Substitutions in a minibinder against a DUF3168 domain-containing protein

The target is a DUF3168 domain-containing protein from unclassified Planctomycetota.

Target sequence: MNLEQVIHQRWAASETLNALLPAEHVKTGRSFGDPLPYATLTRLKNRTVFRTNAGDALDEVTLRVNVWHDDYDAGRAITEQVKAAFDRSDFALSGGDRVVQMRRTDDSASQHDDGTWQFTIEFLLEIHLPSGT

Starting binder sequence: MKEIEMEFLGLKTPLKAILEGNKVKFSKGFTIEIDDVKENDDMPEVAKKLRRLMKKHKKELLR

Backbone model:
């Protein structure tokens, strides 16, 4: 499963989003000390909802996107384009895996003591995993 | 794929079901029809529709 790689590809292909925050500034996992603005992708939860006797499964993945910016309005603009690019989407992954739905479940912003804004968007991804055989 | 056995995970009480066409029969003995499933739908589409139905009937599944 190459979820983060496919997310990067889709980010880069989203013309408006990529112009505001290029995909090369989107990191997998936590990152510290990066120049602002940047974004991070974190898988918070992964669970199997059901399996079949044919070997198929449906998994749910919670993905958190954080956007870090020193300017509120610019960070908000990036966040709105993240929602536009990914909310209610579906797409293929490697090995026949497929995100059959990606839905935004949360959206928040907070400002840290040093003035940096953290914008958080959470998505719930429904992923079909085909039989290996 | 006429009959597919399924096992639902992460519930307080493990739940099994059989998918046959557009009907799901649960181990609790009730049946839910999946309105939009066609016989030739591929499994990604079936899984998506079934998950939507599970959320709609969450109360019944958790009894």
């Amino acid at each position: 499963m190459n979820l983060e790689q496919v997310i990067h590809q889709r980010w880069a292909a989203s013309e408006t989003l990529n112009a505001l925050l290029p995909a090369e500034h989107v990191k997998t996992g936590r990152s510290f000390g990066d120049p602002l603005p940047y974004a991070t992708l974190t898988r918070l939860k992964n669970r199997t909802v059901f399996r079949t006797n044919a070997g198929d499964a449906l998994d749910e993945v919670t993905l958190r996107v954080n956007v870090w910016h020193d300017d509120y309005d610019a960070g908000r603009a990036i966040t709105e384009q993240v929602k536009a690019a990914f909310d209610r989407s579906d797409f293929a992954l490697s090995g026949g895996d497929r995100v059959v739905q990606m839905r935004r479940t949360d959206d928040s912003a907070s400002q840290h003591d040093d003035g940096t804004w953290q914008f958080t968007i959470e998505f719930l991804l429904e992923i079909h995993l085909p039989s290996g055989t | 794929m006429k009959e597919i056995e399924m096992e639902f995970l992460g519930l307080k009480t493990p739940l099994k079901a059989i998918l046959e066409g557009n009907k799901v029969k649960f181990s609790k003995g009730f049946t839910i029809e999946i309105d939009d499933v066609k016989e030739n739908d591929d499994m990604p589409e079936v899984a998506k529709k079934l998950r939507r139905l599970m959320k709609k009937h969450k109360k019944e599944l958790l009894r």

All structures and outcomes here come from computational prediction rather than measurement, and real binding may differ.

The first mutant changes the binder's Leu50 to Phe, which is predicted to be harmful. In the parent, here the starting design, this helix leucine rests against the target's Phe50. The mutant cannot be placed reliably on the target, so its contacts are unknown, but the larger, stiffer ring may not fit where the leucine does. Leu50 stays.

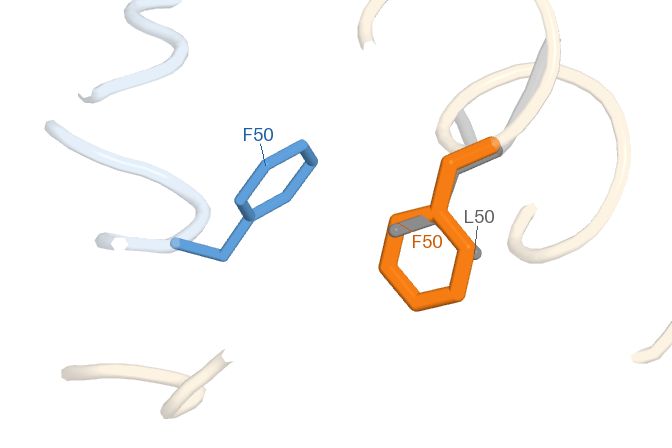
Binder Leu50 to Phe beside the target's Phe50, with the old side chain gray, the new one orange and target residues blue. In every panel, a dashed line is a polar contact in that particular model; the text counts only contacts that most of the models share.

With the binder's Met43 changed to Asn, the design ranks worse. Met43, in the same helix, lies against the target's Asp56 and His128, and the mutant has no dependable docked position. Asparagine is shorter and more polar, and probably cannot cover that surface as methionine does.

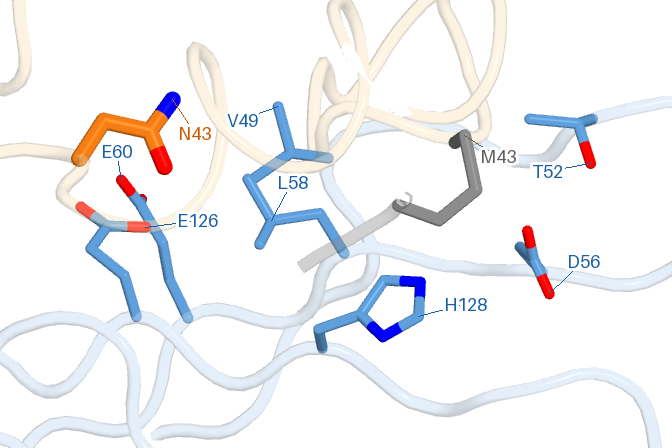
Met43 to Asn, laid onto the parent's pose, near target residues including Asp56 and His128.

Glu5 to Ala, in the binder's first strand, is predicted to be harmless, ranking about level with the parent. Both residues touch the target's Asn53 and make a backbone-to-backbone hydrogen bond with it. That bond needs no particular side chain, which may explain the tolerance. The parent keeps Glu5.

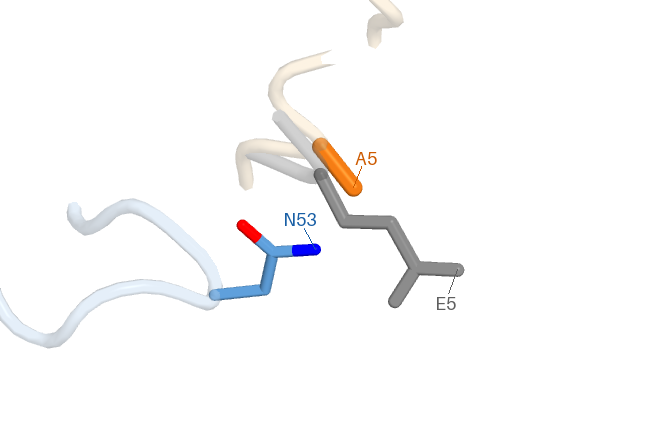
Glu5 to Ala next to the target's Asn53.

Changing the binder's Arg51 to Gln lowers the ranking. This helix arginine forms salt bridges with the target's Glu60 and Glu126 and touches its Val49 and Leu58, though it also sits near the like charge of the target's Arg47. The mutant's placement is uncertain. Neutral glutamine cannot form salt bridges, and their loss plausibly outweighs any relief from repulsion.

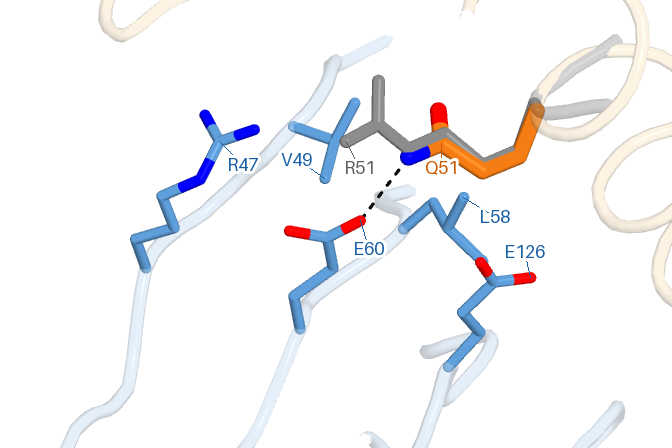
Binder Arg51 to Gln among the target's Arg47, Val49, Leu58, Glu60 and Glu126.

A mutant combining Leu9 to Lys, Ala47 to Pro and Arg51 to Leu ranks far worse. In the parent, the loop residue Leu9 touches the target's Thr48 and Arg51 and bonds to the backbone of its Val49, while binder Ala47 meets the target's His128. No reliable complex emerges. Lysine brings positive charge near a target arginine, proline can disrupt the helix, and leucine removes the salt bridges, so any of them could contribute.

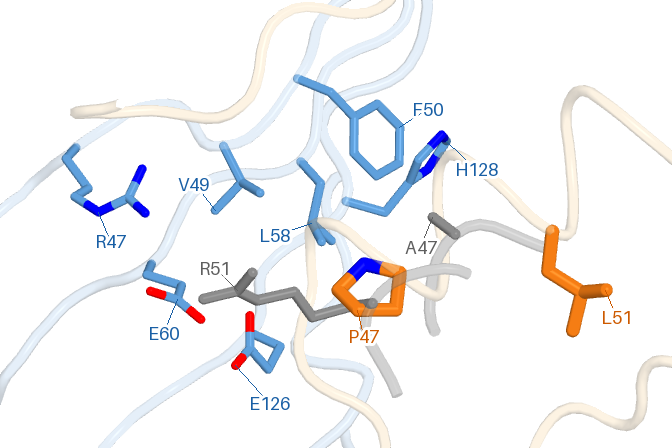
Arg51 to Leu and Ala47 to Pro, laid onto the parent's pose, near the target's Phe50, Glu60, Glu126 and His128.

Ala47 to Phe on its own is predicted to be helpful. The binder's alanine reaches only the target's His128, whereas the ring also contacts Phe50, Asp56, Ala57 and Leu58 there. It appears to fill a partly hydrophobic space that a methyl group leaves open. Binder Lys55 now lies near the target's Arg103, a like charge, but the balance is favorable and this mutant becomes the parent.

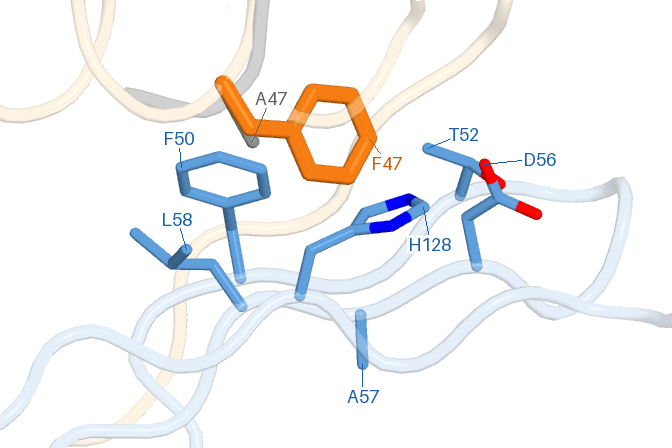
Ala47 to Phe among the target's Phe50, Thr52, Asp56, Ala57, Leu58 and His128.

Together, Ile4 to Leu, Glu5 to Arg, Leu9 to Val and Arg51 to Gln are predicted to be harmful. Binder Leu4 leaves the target's Thr52 and only grazes Asn53 and Ala54, while binder Arg5 preserves the backbone bonding to Asn53. The shorter Val9 no longer reaches the target's Arg51. Binder Gln51 trades the salt bridges for a hydrogen bond to the target's Glu126, and binder Phe47 loses touch with the target's Ala57 and Leu58. The lost charge pairing fits the earlier glutamine result, but is not isolated here.

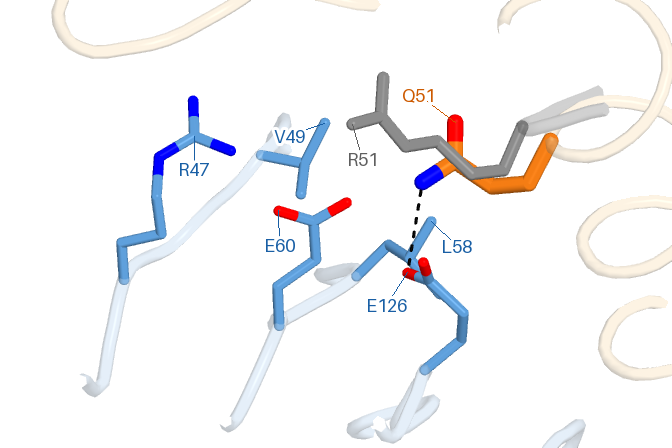
Binder Arg51 to Gln with the target's Arg47, Val49, Leu58, Glu60 and Glu126.

Met54 to Ala, in the binder's helix, ranks better. The methionine lies against the target's Val49 and Phe50, while the alanine has no lasting contact, and the binder shifts. Its first strand slides by two residues, so that Glu3 pairs with the target's Asn53, Glu5 with the target's Arg51 and Glu7 with the target's Val49. The gain may come from this rearrangement, as the local contacts do not explain it. This mutant is the new parent.

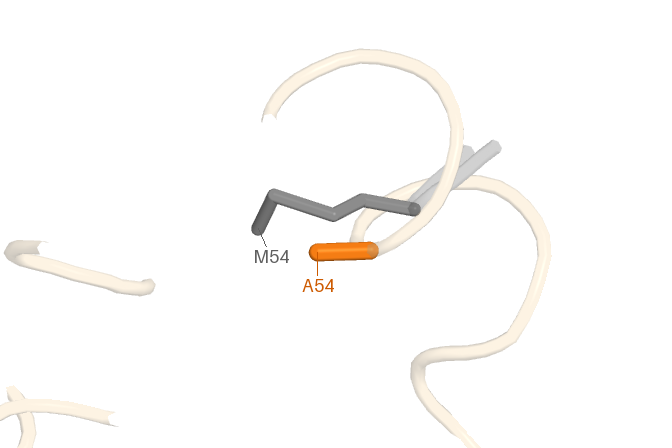
Met54 to Ala, with the old binder laid onto the new pose and no target residue close enough to draw.

In this background, Glu5 to Ser ranks worse. The binder's serine keeps the backbone hydrogen bond to the target's Arg51, and its neighbors gain contacts, Ile4 with the target's Phe50 and Glu7 with the target's Thr48 and Arg51. These contacts do not account for the decline, and Glu5 is retained.

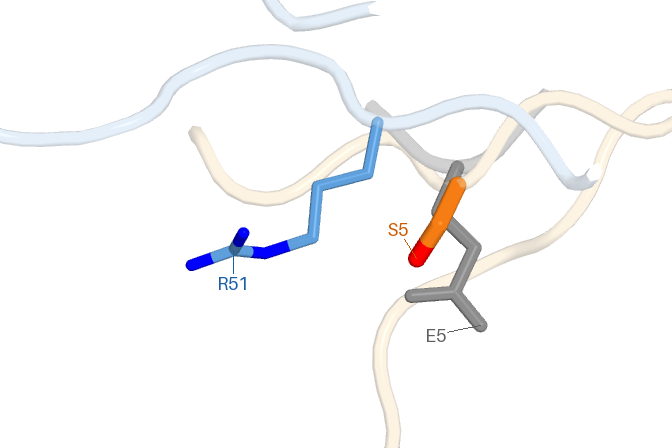
Glu5 to Ser beside the target's Arg51.

The combination of Glu3 to Asn, Glu5 to Trp, Pro44 to Asp and Arg51 to Lys is predicted to be very harmful. The parent uses Glu3 and Glu5 for strand pairing and sets Pro44, in its helix, against the target's Val100 and His128. The mutant finds no trustworthy position. Lysine preserves the positive charge, whereas aspartate puts a charge at a largely nonpolar contact, but the individual effects cannot be separated.

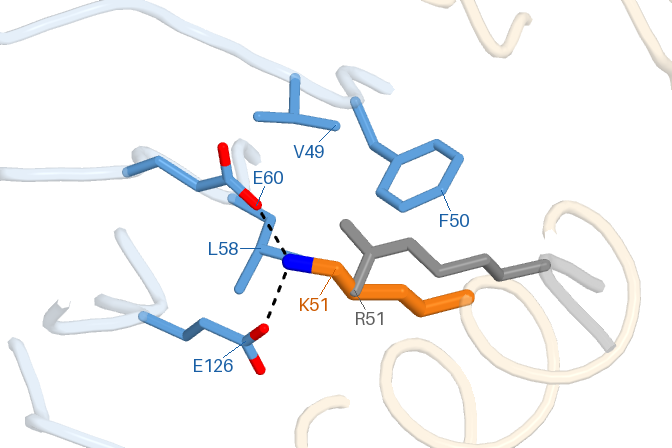
Binder Arg51 to Lys near the target's Val49, Phe50, Leu58, Glu60 and Glu126.

Ile4 to Leu, Glu5 to Asp, Met6 to Tyr and Pro44 to Glu give a mutant that ranks far below the parent. Binder Ile4 and Met6 touch the target's Thr52 and Phe50, respectively, before the change, and the arrangement afterward is unresolved. Aspartate generally suits strands poorly, tyrosine adds bulk, and glutamate replaces the proline ring with a charge. None can be singled out.

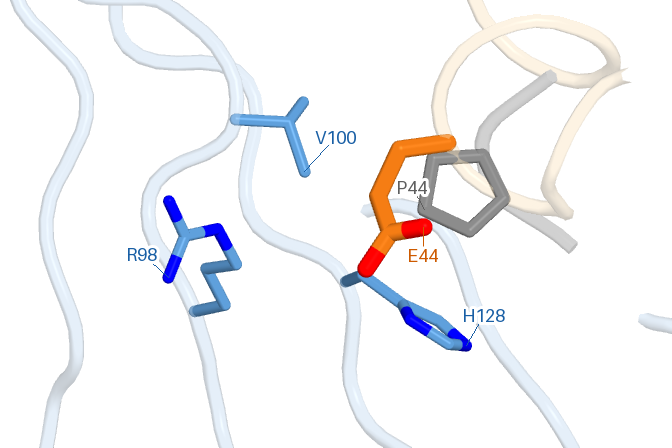
Pro44 to Glu near the target's Arg98, Val100 and His128.

Pro44 to Ser alone ranks far worse. The binder's proline sits against the target's Val100 and His128, and with serine the model no longer settles on a docked structure. Proline offers a compact nonpolar surface and restricts the backbone, and either property may matter. Its removal could also be enough to explain the two preceding mutants.

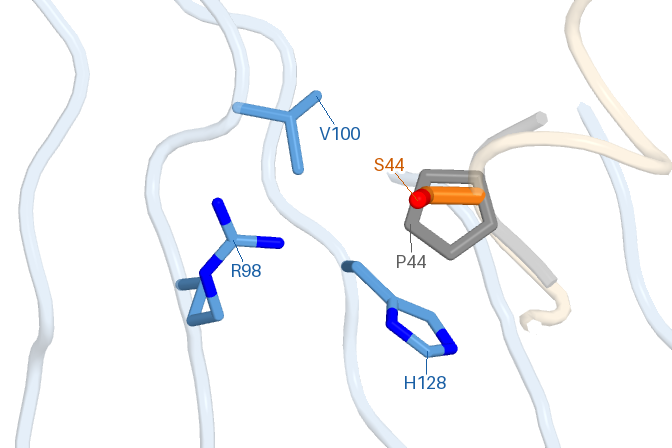
Pro44 to Ser with the target's Arg98, Val100 and His128.

The next mutant carries Lys2 to Pro, Glu3 to Gln, Glu7 to Met and Arg51 to Tyr, and the set is predicted to be strongly harmful. In the parent, Lys2 only brushes the target's Asn53, while Glu3 and Glu7 pair with the target's backbone. The new contacts cannot be read reliably. Tyrosine gives up the salt bridges to the target's Glu60 and Glu126, a plausible cause, though the other substitutions may share in it.

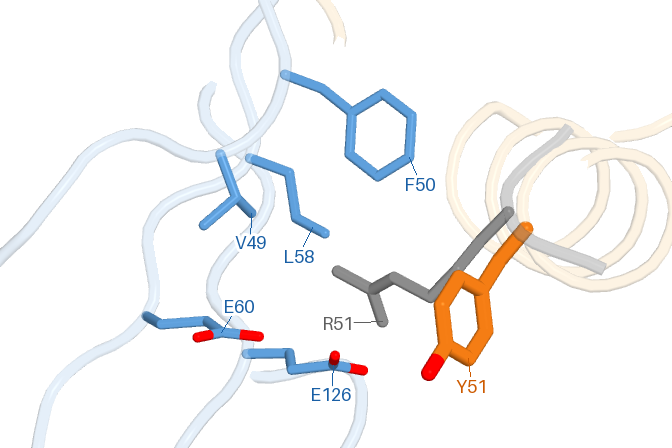
Binder Arg51 to Tyr, laid onto the parent's pose, near the target's Phe50, Glu60 and Glu126.

Glu5 to Ser, Glu7 to Leu and Met43 to Glu together bring a large drop in ranking. The binder's two strand glutamates pair with the target's Arg51 and Val49 through backbone atoms, which the replacements could still supply, yet the mutant has no clear placement. Glutamate at binder position 43 would bring negative charge toward the target's Asp56, although this mutant does not test that separately.

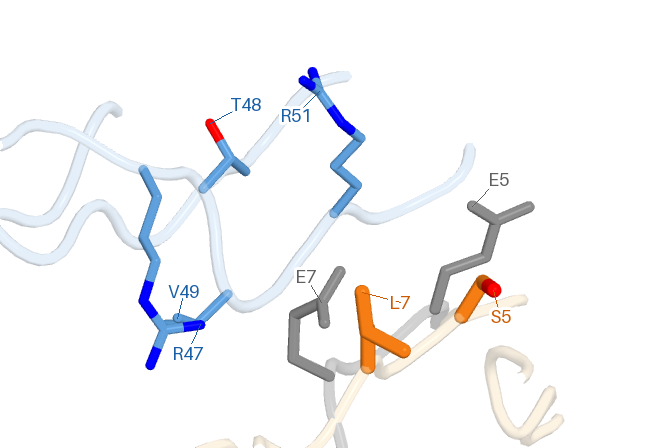
Glu7 to Leu and Glu5 to Ser, laid onto the parent's pose, near the target's Arg47, Thr48, Val49 and Arg51.

With Glu5 to Gln, Met43 to Ser, Pro44 to Tyr and Arg51 to Phe, the design ranks much worse. Its position on the target is undetermined. The binder gives up the methionine and proline that meet the target's His128, along with the charge facing the target's Glu60 and Glu126. Each of those helix positions has already proved sensitive on its own, so several losses may add up.

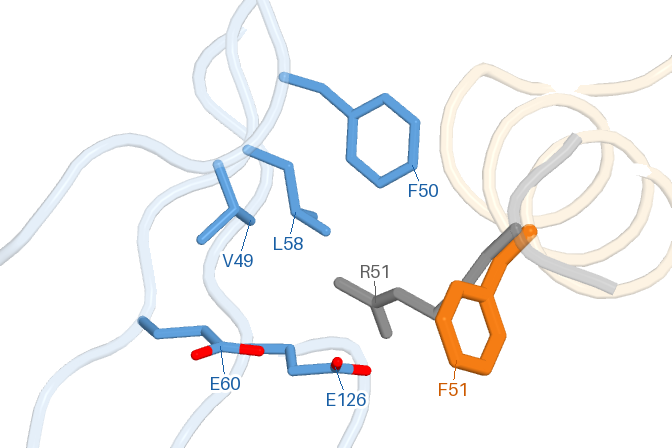
Binder Arg51 to Phe, laid onto the parent's pose, near the target's Phe50, Leu58, Glu60 and Glu126.

Phe47 to Trp is predicted to be very harmful. In the current parent the phenylalanine contacts the target's Phe50, Thr52 and Leu58. Tryptophan keeps Phe50 and Leu58 but exchanges Thr52 for Val49. Binder Ile4 also moves from the target's Thr52 to its Phe50, and binder Arg51 loses contact with that ring. The space seems to suit a single ring, with the larger indole disturbing its neighbors. Phe47 stays.

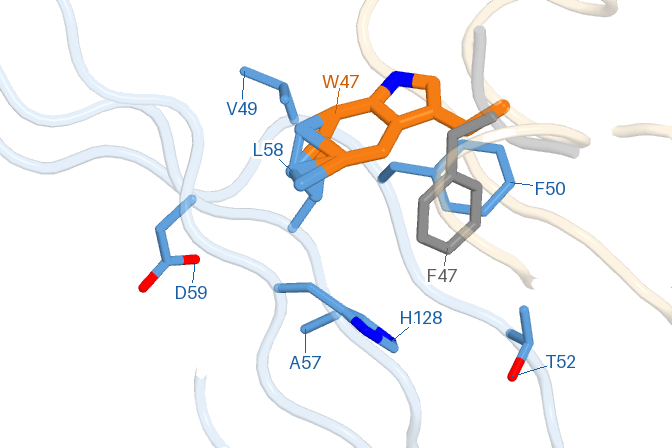
Phe47 to Trp among target residues including Val49, Phe50, Thr52 and Leu58.

A mutant with Glu3 to Lys, Glu5 to Ser, Glu7 to Leu and Ala54 to Lys ranks better. The binder shifts and its strand returns to the starting register: Lys3 has no steady partner, Ser5 pairs with the target's Asn53, and Leu7 with the target's Arg51. Binder Met6 moves from the target's Phe50 to Thr52, while Phe8 meets that Phe50 and Leu9 meets the target's Thr48. Binder Lys54 also reaches the target's Phe50, probably with the nonpolar part of its chain. No single substitution can take the credit. Ser5 and Leu7 both appeared in lower-ranked mutants, so their effect seems to depend on context. All four are carried into the new parent.

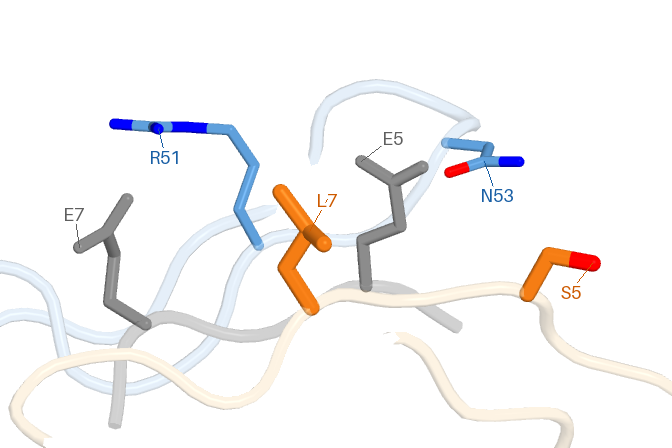
Glu7 to Leu and Glu5 to Ser, with the old binder laid onto the new pose, beside the target's Arg51 and Asn53.

Lys25 to His, Arg51 to Lys and Leu62 to Glu are jointly predicted to be helpful. Binder positions 25, in the third strand, and 62, in the helix, have no regular target contact before or after. In this parent, binder Arg51 touches the target's Leu58 and forms a salt bridge with Glu126 alone. Lysine bridges to both Glu60 and Glu126 and leans on the target's Phe50 instead of Leu58. Better charge pairing is a reasonable explanation, though the other two substitutions may act through the binder's fold. This mutant becomes the parent.

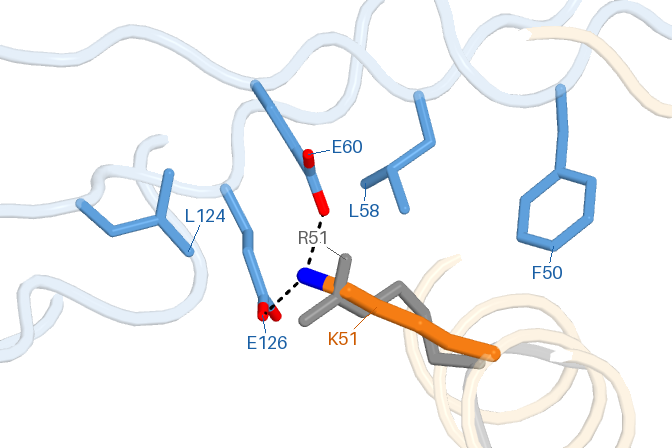
Binder Arg51 to Lys among the target's Phe50, Leu58, Glu60, Leu124 and Glu126.

Met43 to Glu, now by itself, ranks worse. The binder's glutamate still touches the target's Asp56 and His128 and adds a hydrogen bond to the histidine, but it sets a negative charge beside the aspartate. Binder Asp42 gains a salt bridge with the target's Arg98, while Leu9, Pro44 and Lys51 lose side-chain contact with the target's Val49, Val100 and Phe50, respectively. Repulsion and poorer nonpolar contact probably outweigh the new bonds, and Met43 is kept.

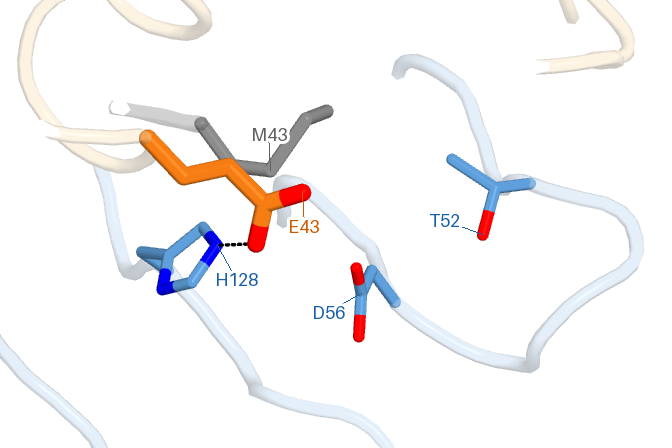
Met43 to Glu near the target's Thr52, Asp56 and His128.

The best design overall is this remaining parent, which ranks far better than the start and has a confidently predicted interface. It differs from the starting binder by Glu3 to Lys, Glu5 to Ser, Glu7 to Leu, Lys25 to His, Ala47 to Phe, Arg51 to Lys, Met54 to Lys and Leu62 to Glu.

Final binder sequence: MKKISMLFLGLKTPLKAILEGNKVHFSKGFTIEIDDVKENDDMPEVFKKLKRLKKKHKKELER

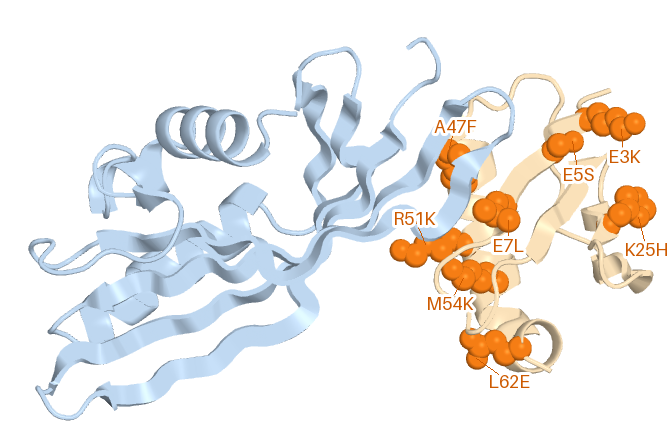
The final complex, with the target pale blue, the binder pale orange and side chains that differ from the start as orange spheres.

The predictions favor a binder that pairs a strand with the target's edge and lays a helix over the adjoining sheet. Binder positions 5, 7 and 9 bond to the backbone of the target's Asn53, Arg51 and Val49, and the preferred side chains along this strand seem to depend on its register. Nonpolar residues complete the contact, with Ile4 and Met6 at the target's Thr52, Phe8 at its Phe50, and Leu9 at its Thr48, Val49 and Arg51.

In the binder's helix, the predictions favor phenylalanine at position 47, between the target's Phe50, Leu58 and His128, where alanine appears too small and tryptophan too large. They favor Met43 against the target's Asp56 and His128, Pro44 against its Val100 and His128, and Leu50 against its Phe50. Binder position 51 does best with a positive charge, arginine or lysine, facing the target's Glu60 and Glu126. Position 54 is more permissive, with both alanine and lysine appearing in improved designs. The changes to avoid, on these predictions, are a short polar or acidic residue at binder position 43, loss of the proline at 44, extra bulk beyond phenylalanine at 47 or leucine at 50, and a neutral side chain at 51.